# Tuning an antibody against Brassica dynein light chain

The target is a dynein light chain from Brassica. Its site combines helical surfaces, neighbouring loops and the N-terminal segment, and the binder is an antibody Fv.

Target sequence: MLEGKAKVEDTDMPVKMQMKALNIASQSLDLFDVSDCQPIAAHIKKEFDERYGSGWQCVVGSNFGCFFTHSKGTFIYFHLGTLNFLIFKGATL

Starting design: VH: EVQLVESGGGLVQPGGSLRLSCVASGFTNSRTELNWVRQAPGKGLEWLSYIKVDVDIIYYADSVKGRFTISRDNAKNSMYLQMNSLRAEDTAVYYCVRIERASPRDPPFELIESWGQGTLVTVSS VL: DIVMTQSPLSLPVTPGEPASISCRSSQSLRLFGKSILDWYLQKPGQSPQLLIYLLSKRASGVPDRFSGSGSGTDFTLKISRVEAEDVGVYYCMQHPFSRTFGQGTRLEIK

The two are predicted to dock like this:
């Protein structure tokens, strides 16, 4: 069970999907250099595409601003330690 | 090579408390994971807790969550396990484990994993 | 939580012969295109040591007679030629959120 700096800031995902997002992000910290956020974001995006269908986006970093439109139930923003994770599926108009 | 020395084990009564220490005697970097693993006499291994130093993430096994607290002092190359509300089933050899990831690039990177010799904790009346 | 089940629990072997240890997980250990499974050896009177990580990568100093393989939920550690120094208890371990060991396989020379 993760503790410390793990914190969900905002989400519209179902609880089960939130837990999966946290688990996947935590595992990426074991496998990749945490100072190089682009590979982390790329692998998380790919994992979500595989599990939940195409169209997922992921942003990882210590400090960023974002503005975006997302599909219902596909958005989560959370912290693991000093890293912030944003995962969402873009809206199709 | 990093050497790890555990200390603080001993005999304690149920409901008691004990604090384990682990001191590293080599060079450390910020990419270090600090871990506690235990083994009850004649039994298998249980991974109890870790700190991922560079992102300050802490994990506890369900068996010890709320009773045990892991902490570290980077200036002293030390980590600690505060054990409260001890039970007979906590009787075990407690190992300090240090994991370092050597390559910052694509996995799999080289893992360097060091184990201490263990310190015995006995919880008995 | 993920349960790890090893077989056999006891494995007597003749020196020079191959040995194989199985590990099964209660759910897939695949993540980011990789199987996240490790193998440990605890020799008599010693602390555990890492043998194999990320399914098949040998830890530093581990002889090439040790190999790991598997997919999905079924994993195997093979020793191509057992030597006397290989005696001990072998554990598989997974590490998504939790870190969970199998119950161990005791390898003995008969």
């Amino acid at each position: 069970m993760l503790e410390g700096k793990a914190k969900v800031e905002d989400t519209d995902m179902p609880v089960k999907m939130q837990m999966k997002a946290l688990n996947i992000a935590s595992q990426s910290l074991d496998l990749f250099d945490v100072s190089d956020c682009q590979p982390i974001a790329a692998h998380i995006k790919k994992e979500f595409d595989e599990r939940y269908g195409s169209g997922w986006q992921c942003v990882v970093g210590s400090n960023f601003g974002c503005f975006f439109t997302h599909s219902k139930g596909t958005f989560i923003y959370f912290h693991l330690g000093t890293l912030n994770f944003l995962i969402f599926k873009g809206a199709t108009l | 090579e990093v050497q790890l020395v555990e200390s603080g084990g001993g005999l304690v009564q149920p409901g008691g408390s004990l604090r384990l220490s682990c001191v590293a005697s080599g060079f450390t970097n910020s990419r270090t994971e600090l871990n506690w693993v235990r083994q009850a006499p004649g039994k298998g291994l249980e991974w109890l807790s870790y700190i991922k130093v560079d992102v300050d993430i802490i994990y506890y096994a369900d068996s010890v969550k709320g009773r045990f607290t892991i902490s570290r002092d980077n200036a002293k190359n030390s980590m600690y396990l505060q054990m409260n509300s001890l039970r007979a089933e906590d009787t075990a050899v407690y190992y300090c484990v240090r994991i370092e990831r050597a390559s910052p690039r694509d996995p799999p990177f080289e893992l360097i994993e060091s184990w201490g010799q263990g310190t015995l904790v006995t919880v008995s009346s | 939580d993920i349960v790890m089940t090893q077989s056999p629990l006891s494995l007597p072997v003749t020196p020079g012969e191959p040995a194989s240890i199985s590990c099964r997980s209660s759910q897939s250990l695949r993540l980011f295109g990789k199987s996240i499974l490790d193998w440990y050896l605890q020799k008599p009177g010693q602390s555990p040591q890492l043998l194999i990580y990320l399914l098949s990568k040998r830890a530093s100093g581990v002889p090439d007679r040790f190999s790991g393989s598997g997919s999905g939920t079924d994993f195997t550690l093979k020793i191509s030629r057992v030597e006397a120094e290989d005696v001990g208890v072998y554990y598989c371990m997974q590490h998504p959120f939790s870190r969970t060991f199998g119950q161990g396989t005791r390898l003995e020379i008969k």

Binder residues are marked VH or VL, all others belong to the target, and numbering runs sequentially along each chain. All structures and binding outcomes here are computed and would need testing in the laboratory. Each step modifies the parent sequence, the best design so far.

## Step 1: VH Y50V/Y59F, VL F97I

I can only afford variants that improve binding. Does this one qualify?

Prediction: It doesn't; binding falls sharply.

In the parent sequence, VH Y50 grazes target L2, VH Y59 rests against M1, and VL F97 against N23. The variant cannot be placed reliably, perhaps because smaller side chains cannot replace aromatic surface.

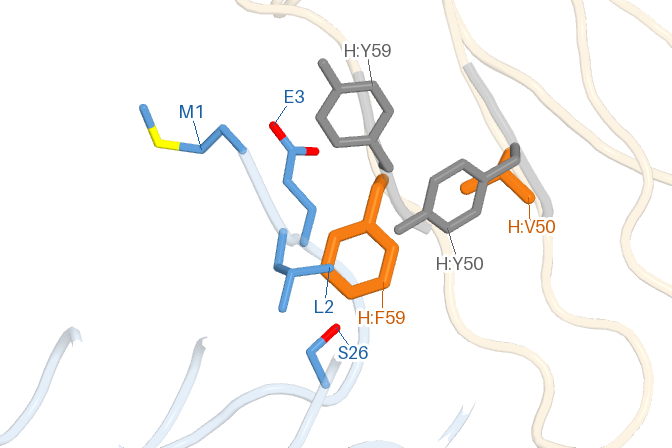
VH Y50V/Y59F overlaid on the parent pose near target M1 and L2, with old side chains gray, new ones orange and target residues blue. The close-ups each come from a single predicted structure, whose polar contacts are dashed; the text counts only contacts that most of the models share.

## Step 2: VH I57N, VL F32S/L54R

Keep or toss these swaps, binding-wise?

Prediction: Toss; binding worsens greatly.

All replace hydrophobic side chains with polar ones: VH I57 lies against target L80, VL L54 against L31, and VL F32 among helical residues including I24, L31 and I44. No dependable pose emerges, plausibly because that packing is lost.

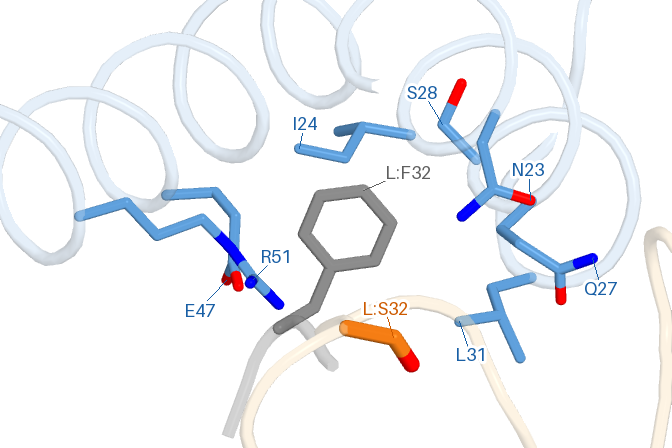
VL F32S overlaid on the parent pose near target I24, L31 and E47.

## Step 3: VH V55L/P104V, VL P96E

Are these swaps harmful or helpful to the complex?

Prediction: Helpful, so they carry forward.

The longer VH L55 keeps target L29 and reaches G81. VL E96 retains the backbone hydrogen bond to Q27 and adds a salt bridge with R51. Either gain could contribute, while VH V104 makes no lasting contact.

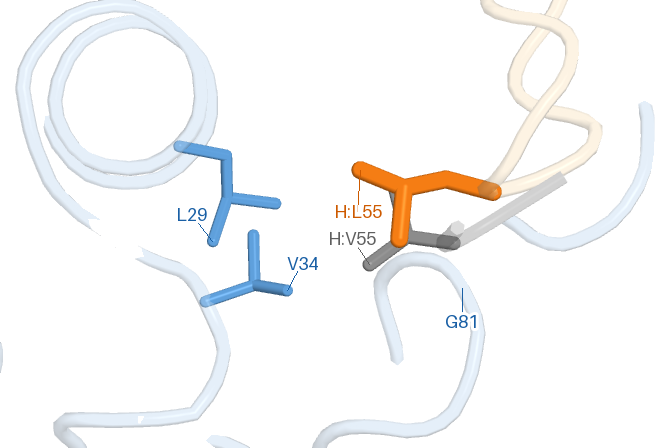
VH V55L beside target L29, V34 and G81.

## Step 4: VH K52T, VL R30Q/L31N/L54Y

Rate this combination: helps, hurts, or neutral?

Prediction: Hurts badly.

The variant has no reliable pose. Threonine cannot reproduce the salt bridge from VH K52 to target D30, and asparagine probably replaces VL L31 poorly against I24, Q27 and E47.

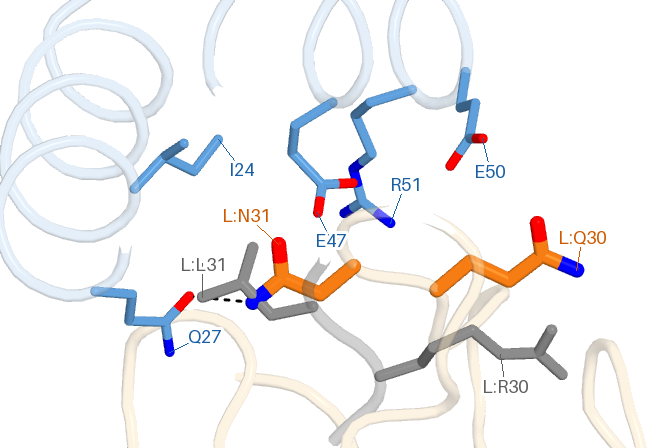
VL R30Q/L31N near target I24, Q27, E47 and R51.

## Step 5: VH D54T/S103K/R105H

Is this variant likely to gain or lose affinity?

Prediction: Likely neither; affinity probably holds.

None of these loop positions touches the target consistently, before or after, which fits the flat result. The parent sequence stays.

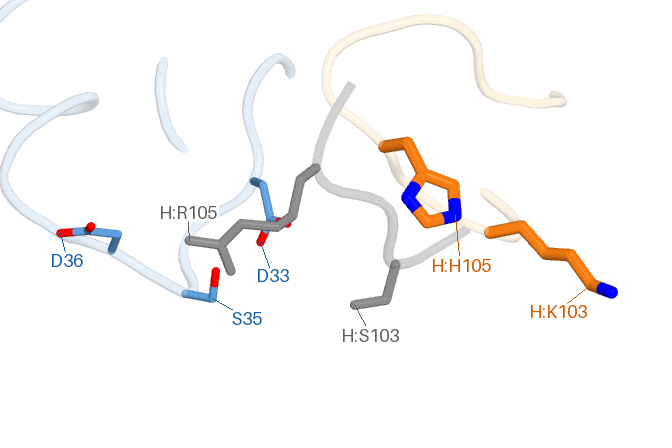
VH S103K/R105H with target D33, S35 and D36.

## Step 6: VH P107V, VL R99Y

Does this pair reduce binding?

Prediction: Yes, severely.

VH P107 only brushes target L31, and VL R99 has no stable contact, yet the variant cannot be positioned with confidence. The contacts do not explain this; altered CDR3 loop shapes might.

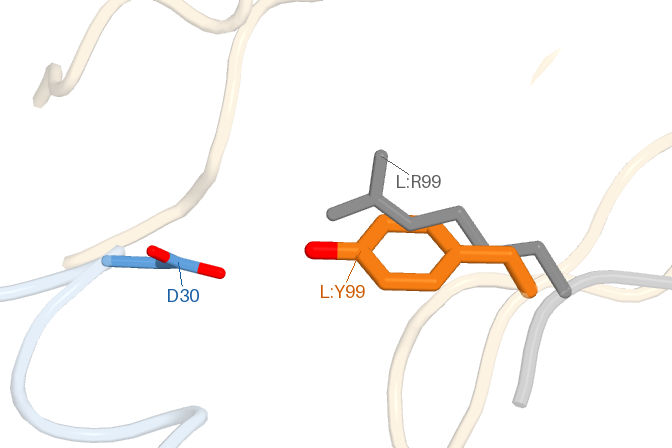
VL R99Y overlaid on the parent pose with target D30.

## Step 7: VH D56S, VL I36S

My budget covers only improved binders. Does this variant make the cut?

Prediction: It doesn't; binding drops steeply.

VH D56 lies against target K5, their backbones hydrogen-bonded, while VL I36 skims Q27 and L31. No trustworthy pose remains. Losing negative charge beside K5, or support within CDR-L1, could be responsible.

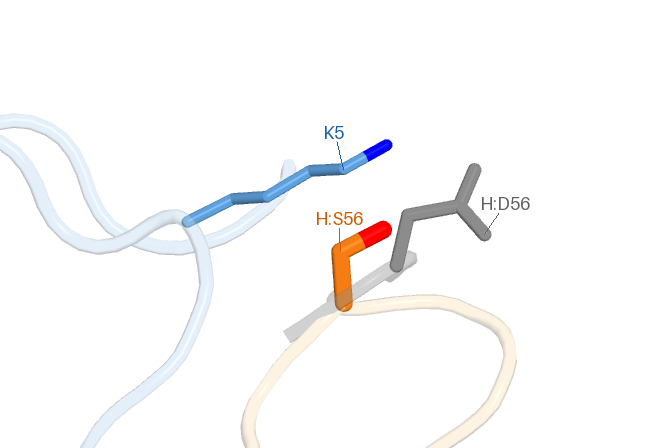
VH D56S beside target K5.

## Step 8: VH L34M/A102P/S103K/R105H

For binding, do we keep this set or toss it?

Prediction: Keep; binding improves.

Among the new residues, only VH H105 reaches the target, grazing D33. Elsewhere, VH R31 gains a hydrogen bond to the L29 backbone, and VH K52 to S26. Since VH S103K/R105H appears in neutral step 5, VH L34M/A102P may help indirectly by reshaping the loops.

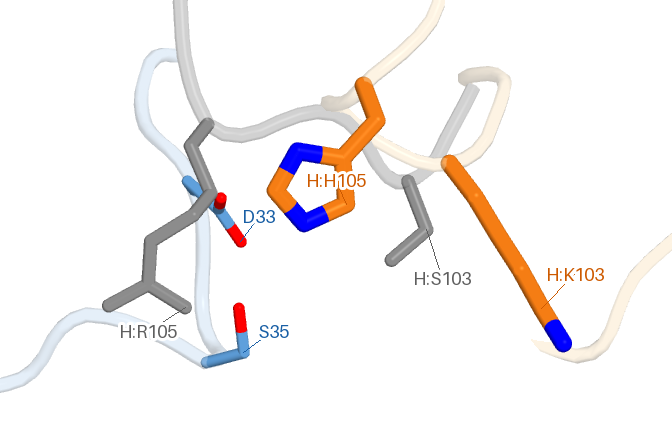
VH S103K/R105H near target D33 and S35, with the old binder overlaid on the new pose.

## Step 9: VH D54T, VL K34R/H95T

Does this trio harm or help the complex?

Prediction: It helps, and joins the parent sequence.

Arginine at VL 34 contacts target L31 where lysine meets F32, and VL T95 preserves the backbone bond to Q27. VH K103 now settles against target L31 and F32 and hydrogen-bonds to the L29 backbone, possibly outweighing the loss of step 8's new hydrogen bonds.

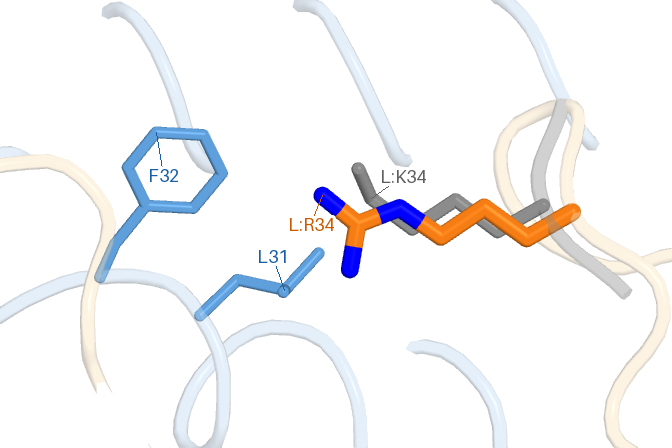
VL K34R beside target L31 and F32.

## Step 10: VH L55V, VL L31I/T95H

How would you rate these swaps: helpful, hurtful, or neutral?

Prediction: They hurt.

The shorter VH V55 loses target L29, and the beta-branched VL I31 loses E47. VH K103 also leaves target L31 and F32. New salt bridges to D33 and D36 apparently fail to compensate.

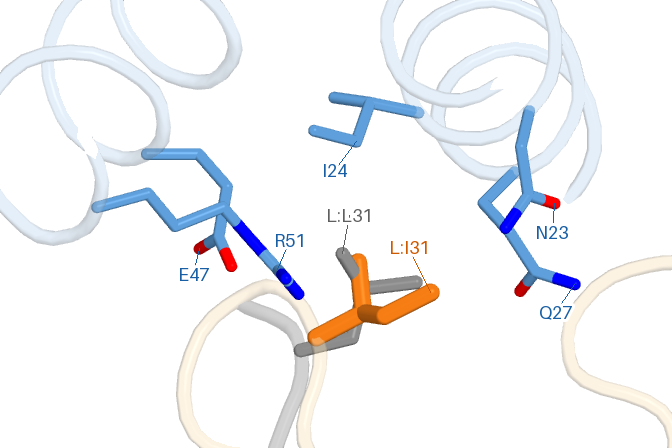
VL L31I near target I24, Q27 and E47.

## Step 11: VH Y59H/K103L, VL L31A

Should we expect affinity to rise or fall?

Prediction: It likely falls a long way.

Leucine at VH 103 preserves the packing but lacks lysine's amine, which hydrogen-bonds to the backbone of target L29 and F32. VL A31 scarcely reaches Q27 and E47. VH H59 gains a hydrogen bond to M1, seemingly too little in return.

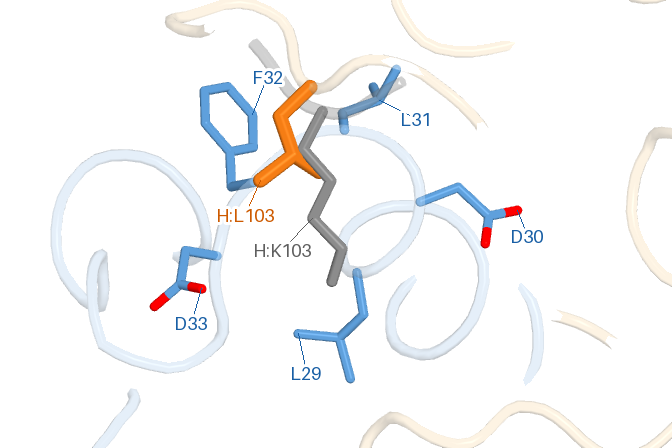
VH K103L beside target L29, L31, F32 and D33.

## Step 12: VH P108G, VL I36L

Do these swaps weaken binding?

Prediction: No, they strengthen it and are retained.

VH 108 makes no persistent contact either way, and VL 36 still just brushes target Q27. The contacts leave the gain unexplained, though glycine might let CDR-H3 relax.

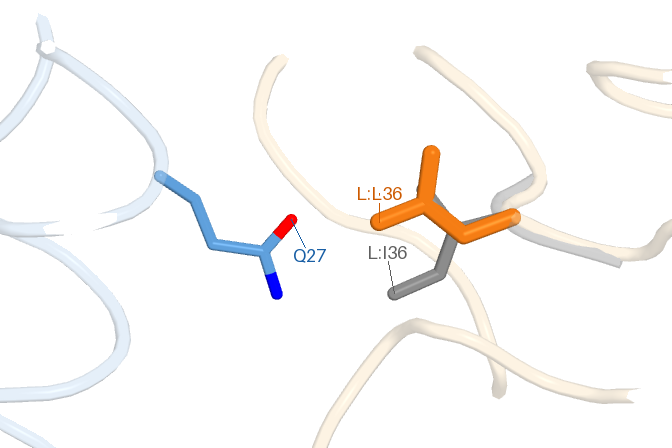
VL I36L near target Q27.

## Step 13: VH Y59L, VL Q27G

If I fund only binding gains, does this pair qualify?

Prediction: It doesn't; binding is flat.

Leucine at VH 59 meets target L2 as tyrosine does, suggesting that the ring is dispensable here. VL G27 gives up only a glancing touch on K20.

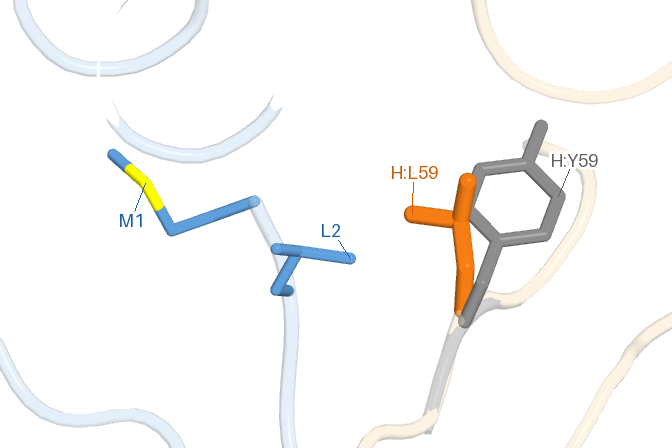
VH Y59L beside target M1 and L2.

## Step 14: VH I58N/V104I, VL T95R

Judged on binding, keep or toss?

Prediction: Toss; binding is much worse.

VH N58 keeps its backbone pairing with target E3 but loses G4. VH I104 loses valine's backbone bond to target L31 and its packing against L31 and F32, and VH K103 loses those residues too. This suggests that CDR-H3 is dislodged.

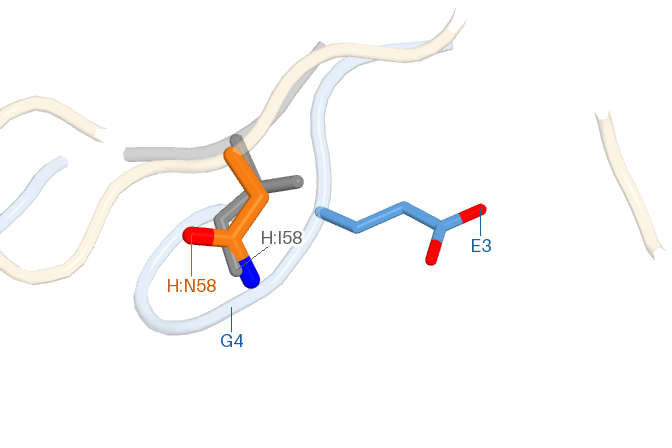
VH I58N beside target E3 and G4.

## Step 15: VH L55Y, VL F32W/T95Q

Is this set helpful or harmful to the complex?

Prediction: Very harmful.

VL W32 keeps phenylalanine's neighbours but trades a backbone hydrogen bond to target E47 for a bond to the H43 backbone. VH Y55 exchanges G81 for V34. These modest shifts hardly explain the loss, although the larger rings may fit poorly.

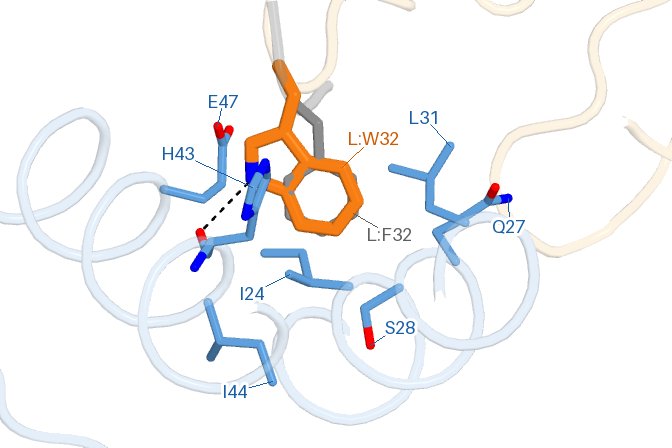
VL F32W among target I24, L31, H43 and E47.

## Step 16: VH D56E/I57A/I58V, VL L36N

What is your rating: helps, hurts, or neutral?

Prediction: Hurts greatly.

VH E56 gains a salt bridge with target K5 but loses the backbone pairing, and VH A57 hardly reaches L80. VL N36 loses its light touch on Q27. The new charge pair apparently cannot offset a looser fit.

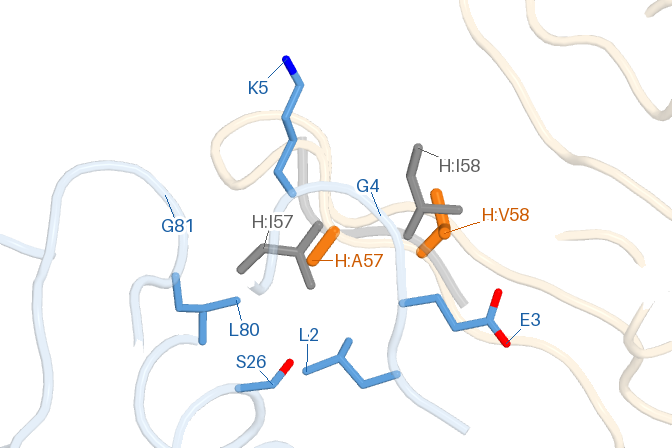
VH I57A/I58V near target E3, G4, K5 and L80.

## What the target wants

The best design comes from step 12 and is predicted to bind far better than the start. It carries VH L34M/D54T/V55L/A102P/S103K/P104V/R105H/P108G and VL K34R/I36L/H95T/P96E.

Final design: VH: EVQLVESGGGLVQPGGSLRLSCVASGFTNSRTEMNWVRQAPGKGLEWLSYIKVTLDIIYYADSVKGRFTISRDNAKNSMYLQMNSLRAEDTAVYYCVRIERPKVHDPGFELIESWGQGTLVTVSS VL: DIVMTQSPLSLPVTPGEPASISCRSSQSLRLFGRSLLDWYLQKPGQSPQLLIYLLSKRASGVPDRFSGSGSGTDFTLKISRVEAEDVGVYYCMQTEFSRTFGQGTRLEIK

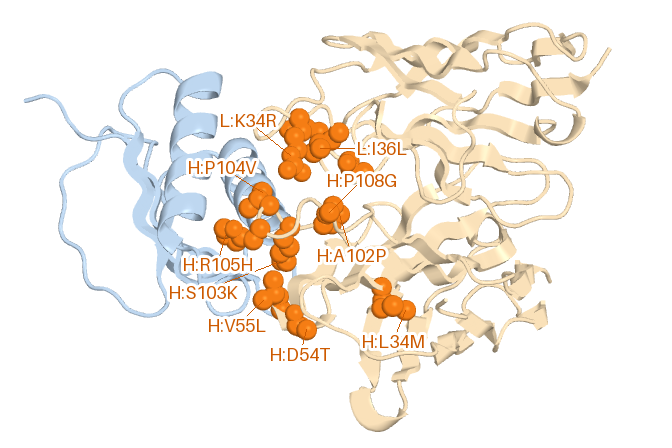
The final complex, with the target pale blue, the binder pale orange and changed side chains as orange spheres.

Because the swaps come in groups, individual preferences are inferences. Against the target's helices, the predictions favor hydrophobic VL L31, F32 and F97, with acidic VL E96 pairing with target K20 and R51.

In CDR-H2, they favor positive VH K52 opposite target D30, aliphatic VH L55 and I57 against target L29 and L80, and backbone pairing from VH D56 and I58 to target K5 and E3. In CDR-H3, they favor VH K103 as a hydrogen-bond donor and compact VH V104, both against target L31 and F32.

They disfavor shrinking the main hydrophobic contacts or making them polar, putting larger rings at VH 55 and VL 32, and trading backbone hydrogen bonds and packing for salt bridges.